Q: The target is a putative pterin-4-alpha-carbinolamine dehydratase from unclassified Cyanobacteriota.

Target sequence: MGLLWGVGQFLIGVPSALAEGLEPLSADQVAEQMESLSGWRRDGQQIFCTYRFEDFVASVDFVNQLVAPAEAAAHHPDLAIAYNQVTVRLTTHDAGGLTAQDFALARTVEPIAAALAVVPTCLTD

Starting minibinder: QTLEVEIPIDPRDLFASRTVEVTLDDGRRFRVFAEVFPRAGGRVEVLFLLFRDRQNNGRFDPPIVQRIVLPDEDGVASVTFGDDVLNQ

Predicted complex (target, then binder):
């Protein structure tokens, strides 16, 4: 039925998509990607979200659940634990800004946070 | 019993994510989250997260499995969860 995926998509040349994963996004692209996230905010060349948990144990459990996604992405967030709150910050230092990698990892963070946080969205100021 | 999920990978749509919700015949409800991550050399890895809604209230528990899978030669990433996982 959808067999075109397995045959015509494996050309020898390196696709530009790998290079685009490391390219800084334009302001318009960042705005578009932010619309796919729930409550994340931008701080200069970073995006961030703070989640609140029931207690310190739940905060640490959340951080532990982020290990495999960060390893799968080959991209790691900055994490700050303040008792029952965890702030997740993402940027691509080698690109000097935000890339598709930052948003991909943020999208993985959201369902994990929704299962553990007291409310399934970022804290507001 | 087993739960099998297959996702065909579009190499032009890297960083794609998908969610599939499944209810087994005995009423157990699961959510499978998958996201595609490019790796060096034009390869991709797919992260699968398995969630269960133990209370049948629409809120899923934390992931009971996190698994990284490589697509096969046809470009399909698949994962199978057996009873050792589904009974958690």
């Amino acid at each position: 039925m959808g067999l075109l995926w397995g045959v015509g998509q494996f050309l020898i040349g390196v696709p530009s998509a790998l290079a685009e994963g490391l390219e800084p996004l334009s302001a318009d692209q960042v705005a578009e990607q932010m619309e796919s996230l729930s409550g994340w905010r931008r701080d200069g060349q970073q995006i961030f979200c703070t989640y609140r948990f029931e207690d310190f144990v739940a905060s640490v459990d959340f951080v532990n659940q982020l290990v495999a996604p960060a390893e799968a992405a080959a991209h790691h967030p900055d994490l700050a634990i303040a008792y029952n709150q965890v702030t997740v910050r993402l940027t691509t230092h080698d690109a000097g800004g935000l890339t598709a990698q930052d948003f991909a990892l943020a999208r993985t963070v959201e369902p994990i946070a929704a299962a553990l946080a007291v409310v399934p969205t970022c804290l507001t100021d | 019993q087993t739960l099998e999920v297959e996702i065909p990978i579009d190499p032009r749509d890297l960083f794609a994510s998908r969610t599939v919700e499944v209810t087994l015949d005995d009423g157990r409800r699961f959510r499978v989250f998958a996201e595609v991550f490019p790796r060096a050399g034009g390869r991709v890895e797919v992260l699968f997260l398995l969630f269960r809604d133990r209370q049948n209230n629409g809120r899923f528990d934390p992931p009971i499995v996190q698994r990284i899978v490589l697509p096969d030669e046809d470009g399909v990433a698949s994962v199978t969860f057996g009873d050792d996982v589904l009974n958690q």

A: All structures and binding effects here are computed predictions that only experiments could confirm.

Q: What do F33L and F37Q do to the starting design?

A: Predicted affinity falls. In the starting binder, both rings project from the third strand, Phe33 against the target's Thr108 and Pro111, and Phe37 against its Ala72, Ala73 and Ala104. The variant cannot be placed reliably on the target. A smaller leucine and a polar glutamine may cover this largely nonpolar surface less well, though their effects cannot be separated.

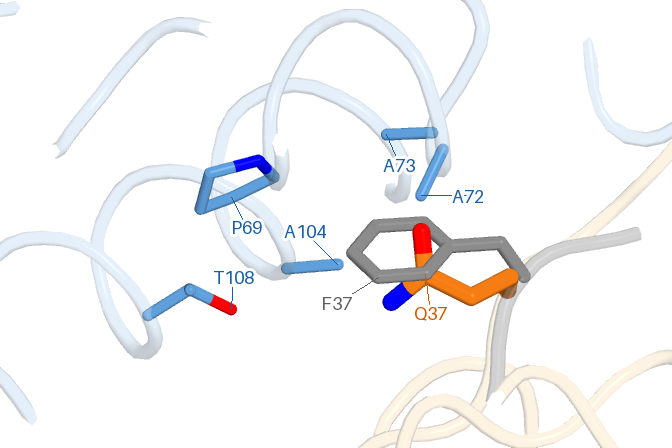
F37Q, with the old side chain in gray, the new one in orange, and target residues including Ala72, Ala73 and Ala104 in blue. Each close-up shows one of several predicted models, with close polar atoms joined by dashes; the discussion ignores those that don't recur across predictions.

Q: What about F33N with R39A?

A: Predicted affinity falls sharply, and no dependable binding arrangement emerges. Asparagine puts a small amide where the ring meets the target's Thr108 and Pro111. Farther along the strand, alanine cannot make the hydrogen bonds that Arg39 donates to the target backbone at Glu71 and Ala72. Either loss could contribute.

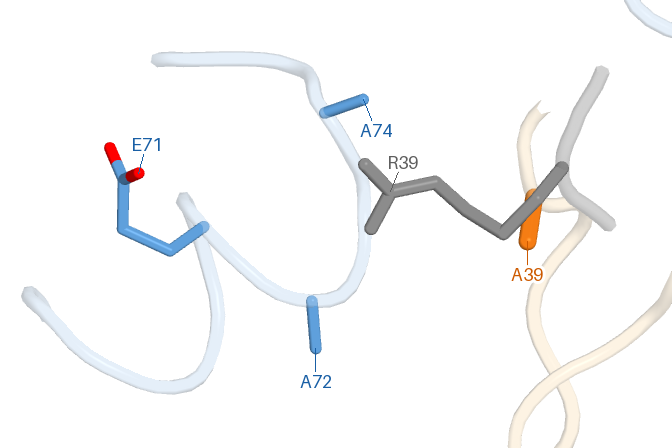
R39A near target Glu71, Ala72 and Ala74, with the variant overlaid on the earlier design's pose.

Q: How does the variant with F15H and R59A fare?

A: There is a large fall in predicted affinity. Both positions lie in binder loops. Phe15 nestles among the target's Gly21, Ala100, Gln101 and Ala104, while Arg59 hydrogen-bonds to the target backbone at Ala114 and Ala117. The variant's placement is uncertain, but the more polar histidine plausibly suits that shallow patch less well than phenylalanine.

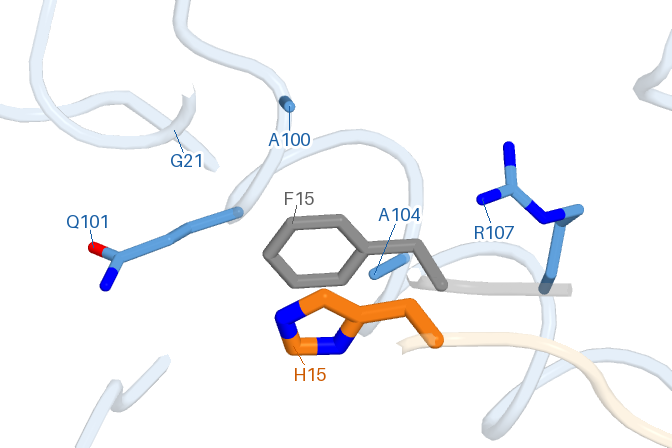
F15H with target Gly21, Ala100, Gln101, Ala104 and Arg107.

Q: And E35L together with F51Y?

A: Predicted affinity falls steeply, leaving no trustworthy picture of the complex. The binder's Glu35, on the third strand, forms a salt bridge with target Arg107 and a hydrogen bond with Thr108, and leucine can make neither. On the fourth strand, tyrosine adds a hydroxyl to the ring resting on target Pro111. Either mutation might leave a polar group without a partner.

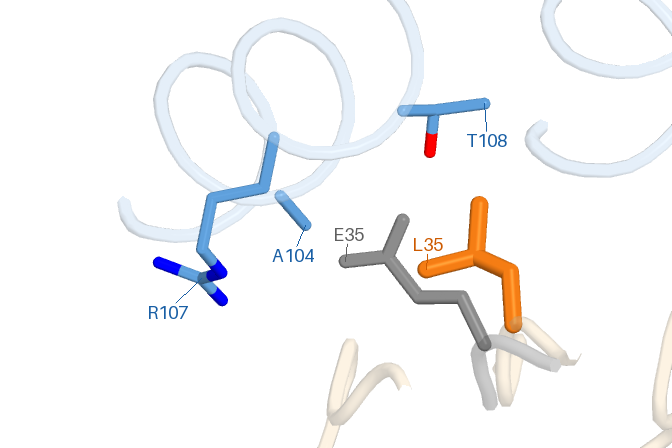
E35L with target Ala104, Arg107 and Thr108.

Q: What happens with R59H alone?

A: Predicted affinity holds about level, so the starting design remains the running best. Histidine leans against target Ala115 in place of arginine's hydrogen bonds to the Ala114 and Ala117 backbone. The binder's Gln66 also loses its bond to the backbone of target Gln65. Those bonds seem dispensable, or else the new contact offsets them.

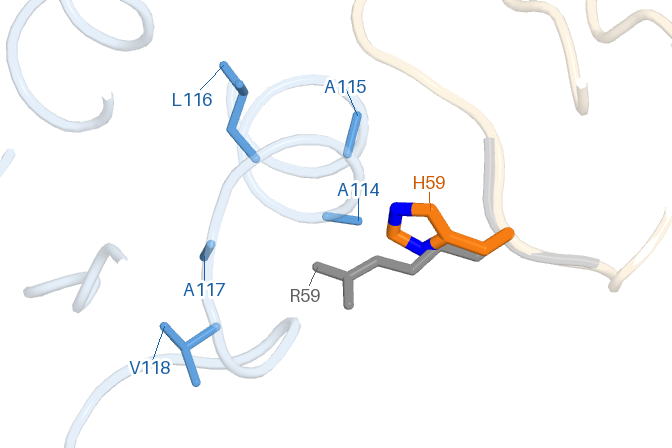
R59H beside the target stretch from Ala114 to Val118.

Q: What is the effect of R39Q and A40S?

A: Predicted affinity rises, and this variant becomes the running best. The shorter, neutral Gln39 keeps the hydrogen bond to the backbone of target Ala72 but gives up Glu71. Loop position 40 has no consistent contact before or after. Elsewhere, the binder's Phe37 gains target Leu105, and its Phe15 trades target Gly21, Gln101 and Ala104 for Gln33. The benefit may come from these rings settling differently, though neither mutation can be credited alone.

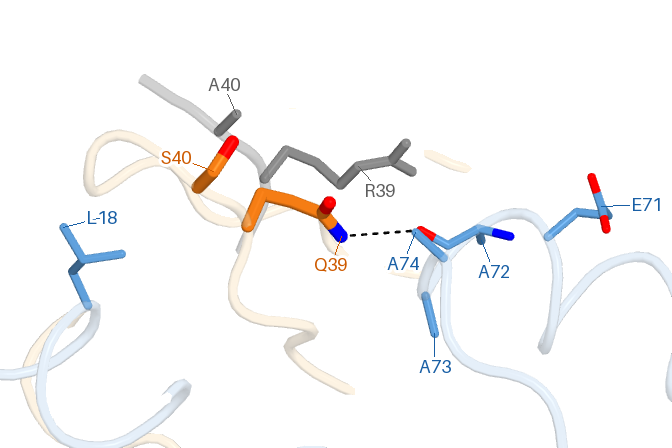
R39Q and A40S with target Leu18 and Glu71 through Ala74.

Q: On that new background, what do L47T and R59F do?

A: They bring a large fall in predicted affinity, with no reliable placement of the binder. Leu47, on the fourth strand, normally touches target Pro69, which a shorter, more polar threonine may cover poorly. Phenylalanine at 59 cannot make arginine's hydrogen bonds, but histidine loses those at no evident cost. Suspicion therefore rests on the threonine or on the bulky new ring.

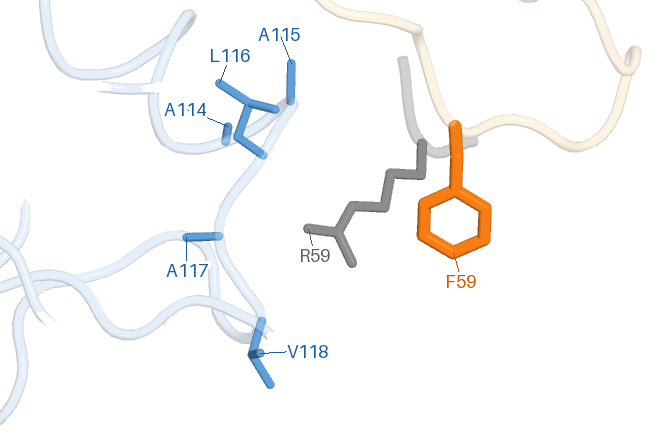
R59F with target residues Ala114 through Val118.

Q: How about F15V and S17N?

A: Predicted affinity falls a long way. In the running best, Phe15 lies against the target's Gln33 and Ala100, while Ser17, on the second strand, only grazes its Arg107. The new contacts are too uncertain to describe. Valine may be too short to span the ring's site, although the asparagine could also matter.

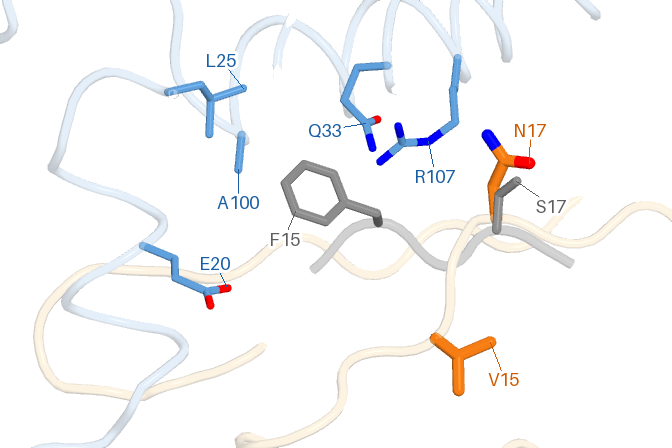
F15V and S17N near target Gln33, Ala100 and Arg107, with the variant overlaid on the earlier design's pose.

Q: What does E35T do by itself?

A: Predicted affinity rises, so Thr35 joins Gln39 and Ser40 in the running best. Glutamate's salt bridge to target Arg107 and its packing against Ala104 and Arg107 give way to a hydrogen bond with that arginine. The binder shifts, bringing its Leu47, Pro62 and Pro63 against target Thr108, Gln65 and Ile112, respectively, while its Gln39 and Gln66 lose hydrogen bonds. Threonine suits a strand, and its compactness may let the surfaces fit more closely while still offering Arg107 a polar partner.

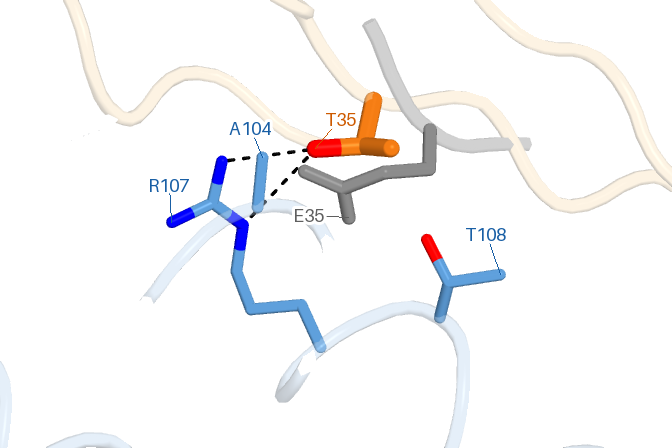
E35T with target Ala104, Arg107 and Thr108.

Q: What follows from L3Q and I9L?

A: Predicted affinity falls. Neither the binder's Leu3, on the first strand, nor its Ile9, in a loop, consistently meets the target. Gln3 just brushes the target's own Leu3 and Leu4, and Leu9 makes no lasting contact. The binder moves, and its Gln66 gains target Pro69. These contacts do not explain the fall.

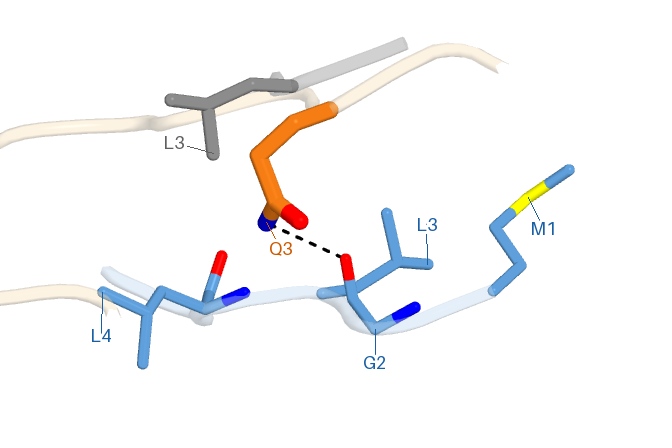
The binder's L3Q with target Met1, Gly2, Leu3 and Leu4.

Q: And the pair E6D and L14I?

A: Predicted affinity is essentially unchanged, and neither mutation is kept. Position 6, on the first strand, stays acidic and off the interface. In the loop, Ile14 meets target Ala100 as Leu14 does, which suggests that either aliphatic shape can cover this small side chain.

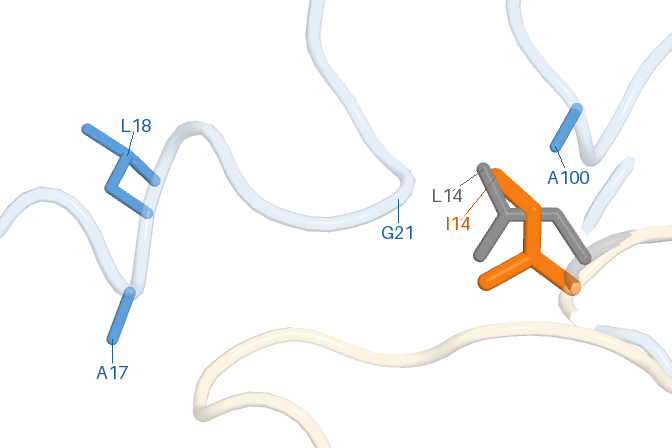
L14I with target Ala17, Leu18, Gly21 and Ala100.

Q: What comes of G41D with V65S?

A: A rise in predicted affinity carries both into the running best. In its loop, Gly41 skims target Leu18 and Ala19, whereas Asp41 skims Ala17. Binder position 65, on the fifth strand, has no stable contact in either form. Elsewhere, the binder's Phe37 gains target His75 and its Leu49 gains target Thr108. The effect may be indirect, since the mutated residues' own contacts do not account for it.

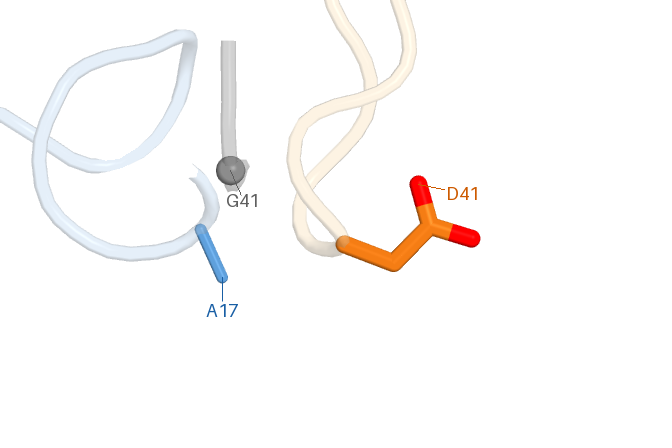
G41D near target Ala17, with the old binder overlaid on the new pose.

Q: How does F37V compare with that design?

A: Predicted affinity stays about the same, and the running best keeps Phe37. The ring reaches target Ala73, His75, Gln101, Ala104 and Leu105, while valine retains only Ala73, and binder Leu49 loses target Thr108. However, Gln39 moves its hydrogen bond from the target backbone at Ala73 to Ala72, and the binder's Arg59 and Gln66 gain bonds to that backbone at Ala117 and Ala68. These may make up for the lost packing.

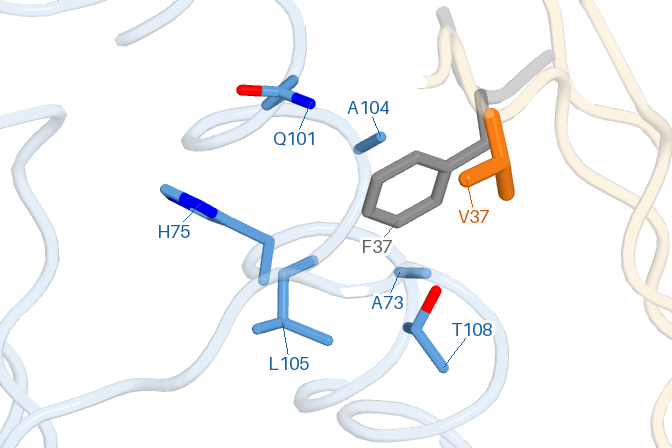
F37V with target Ala73, His75, Gln101, Ala104 and Leu105.

Q: What about A16R combined with F37K?

A: Predicted affinity falls heavily, and the binder docks in a different way. Its loop residue Ala16 lightly touches target Arg107, but Arg16 forms a salt bridge with target Glu54 and a backbone hydrogen bond to Asp61. Lys37 leaves the ring's site and bonds to the backbone of target Ala115. A charge is probably unwelcome in that mostly nonpolar site, though the arginine may also drive the rearrangement.

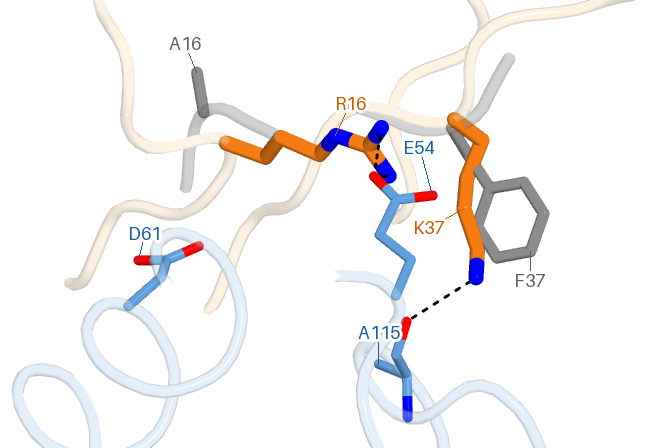
F37K and A16R with target Glu54, Asp61 and Ala115, the old binder overlaid on the new pose.

Q: What do F15Y and S17E give?

A: A large fall in predicted affinity, despite a new salt bridge from Glu17 to target Arg107. Phe15 sits among target Leu25, Gln33, Ala100 and Phe103, whereas Tyr15 lies against Gly21, Ala100, Gln101 and Ala104, with a backbone hydrogen bond to Arg107. As the binder shifts, its Phe33 and Thr35 lose Arg107, and Thr35 turns to target Thr108. The hydroxyl may fit poorly beside Leu25 and Phe103, or the glutamate may draw Arg107 away from its partners.

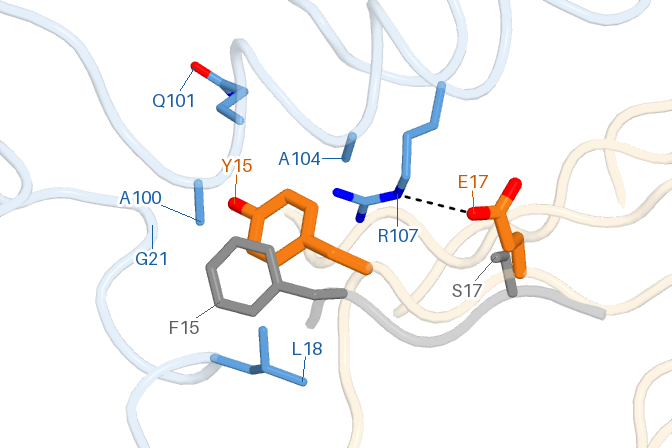
F15Y and S17E with target Gly21, Ala100, Gln101, Ala104 and Arg107.

Q: And F33L on its own?

A: Predicted affinity falls sharply. Phe33 covers target Arg107, Thr108 and Pro111, but leucine makes only glancing contact with the latter two. The binder slides, its Leu14 losing target Ala100 and its Phe15 leaving target Leu25 and Gln33 for Gly21, Gln101 and Ala104. Since this mutation stands alone, it suggests that being hydrophobic is not enough here and that the ring's breadth matters.

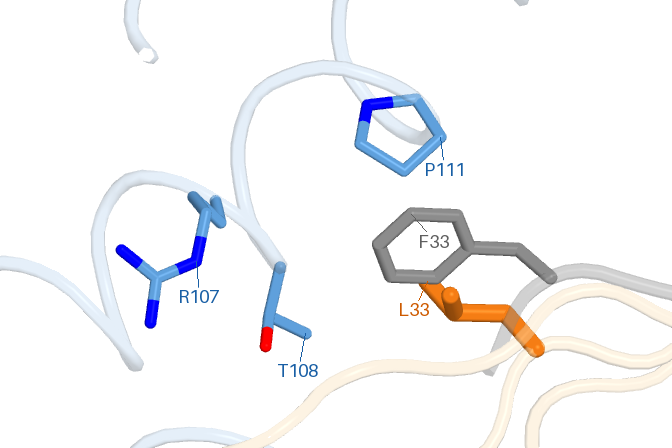
F33L with target Arg107, Thr108 and Pro111.

Q: Which design is best overall?

A: The one carrying E35T, R39Q, A40S, G41D and V65S, whose predicted affinity is far above that of the start.

Final sequence: QTLEVEIPIDPRDLFASRTVEVTLDDGRRFRVFATVFPQSDGRVEVLFLLFRDRQNNGRFDPPISQRIVLPDEDGVASVTFGDDVLNQ

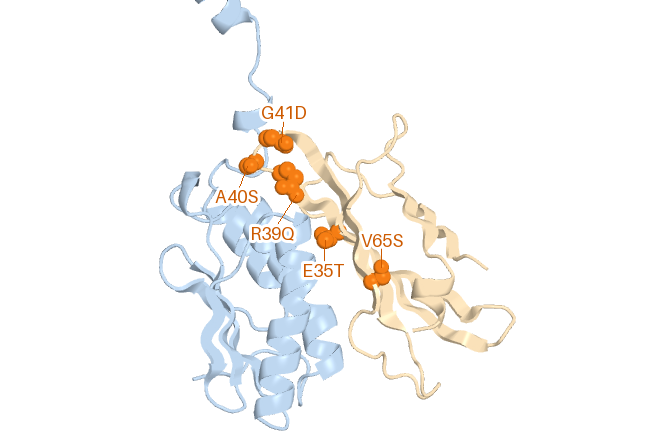
The whole final complex, with the target in pale blue, the binder in pale orange and side chains that differ from the start as orange spheres.

Q: What does this target want from a binder?

A: The predictions favor a largely nonpolar sheet laid across its helices. The clearest preference is for a broad ring at binder position 33, over target Arg107, Thr108 and Pro111. The binder's Leu47, Leu49 and Phe51 extend that surface across target Pro69, Ile112 and Pro111, with binder Pro62 and Pro63 adding contact from a loop. Phe15 appears favored beside target Leu25 and Phe103, although its replacements all come paired with other mutations. Binder position 37 accepts phenylalanine or valine.

Among polar contacts, the predictions favor a compact threonine at 35 facing target Arg107, and they accommodate a neutral Gln39 against the target backbone. They argue against shrinking Phe33 and, less certainly, against polar or charged side chains at 15, 37 and 47. They also caution against adding a salt bridge at the expense of the packing around it.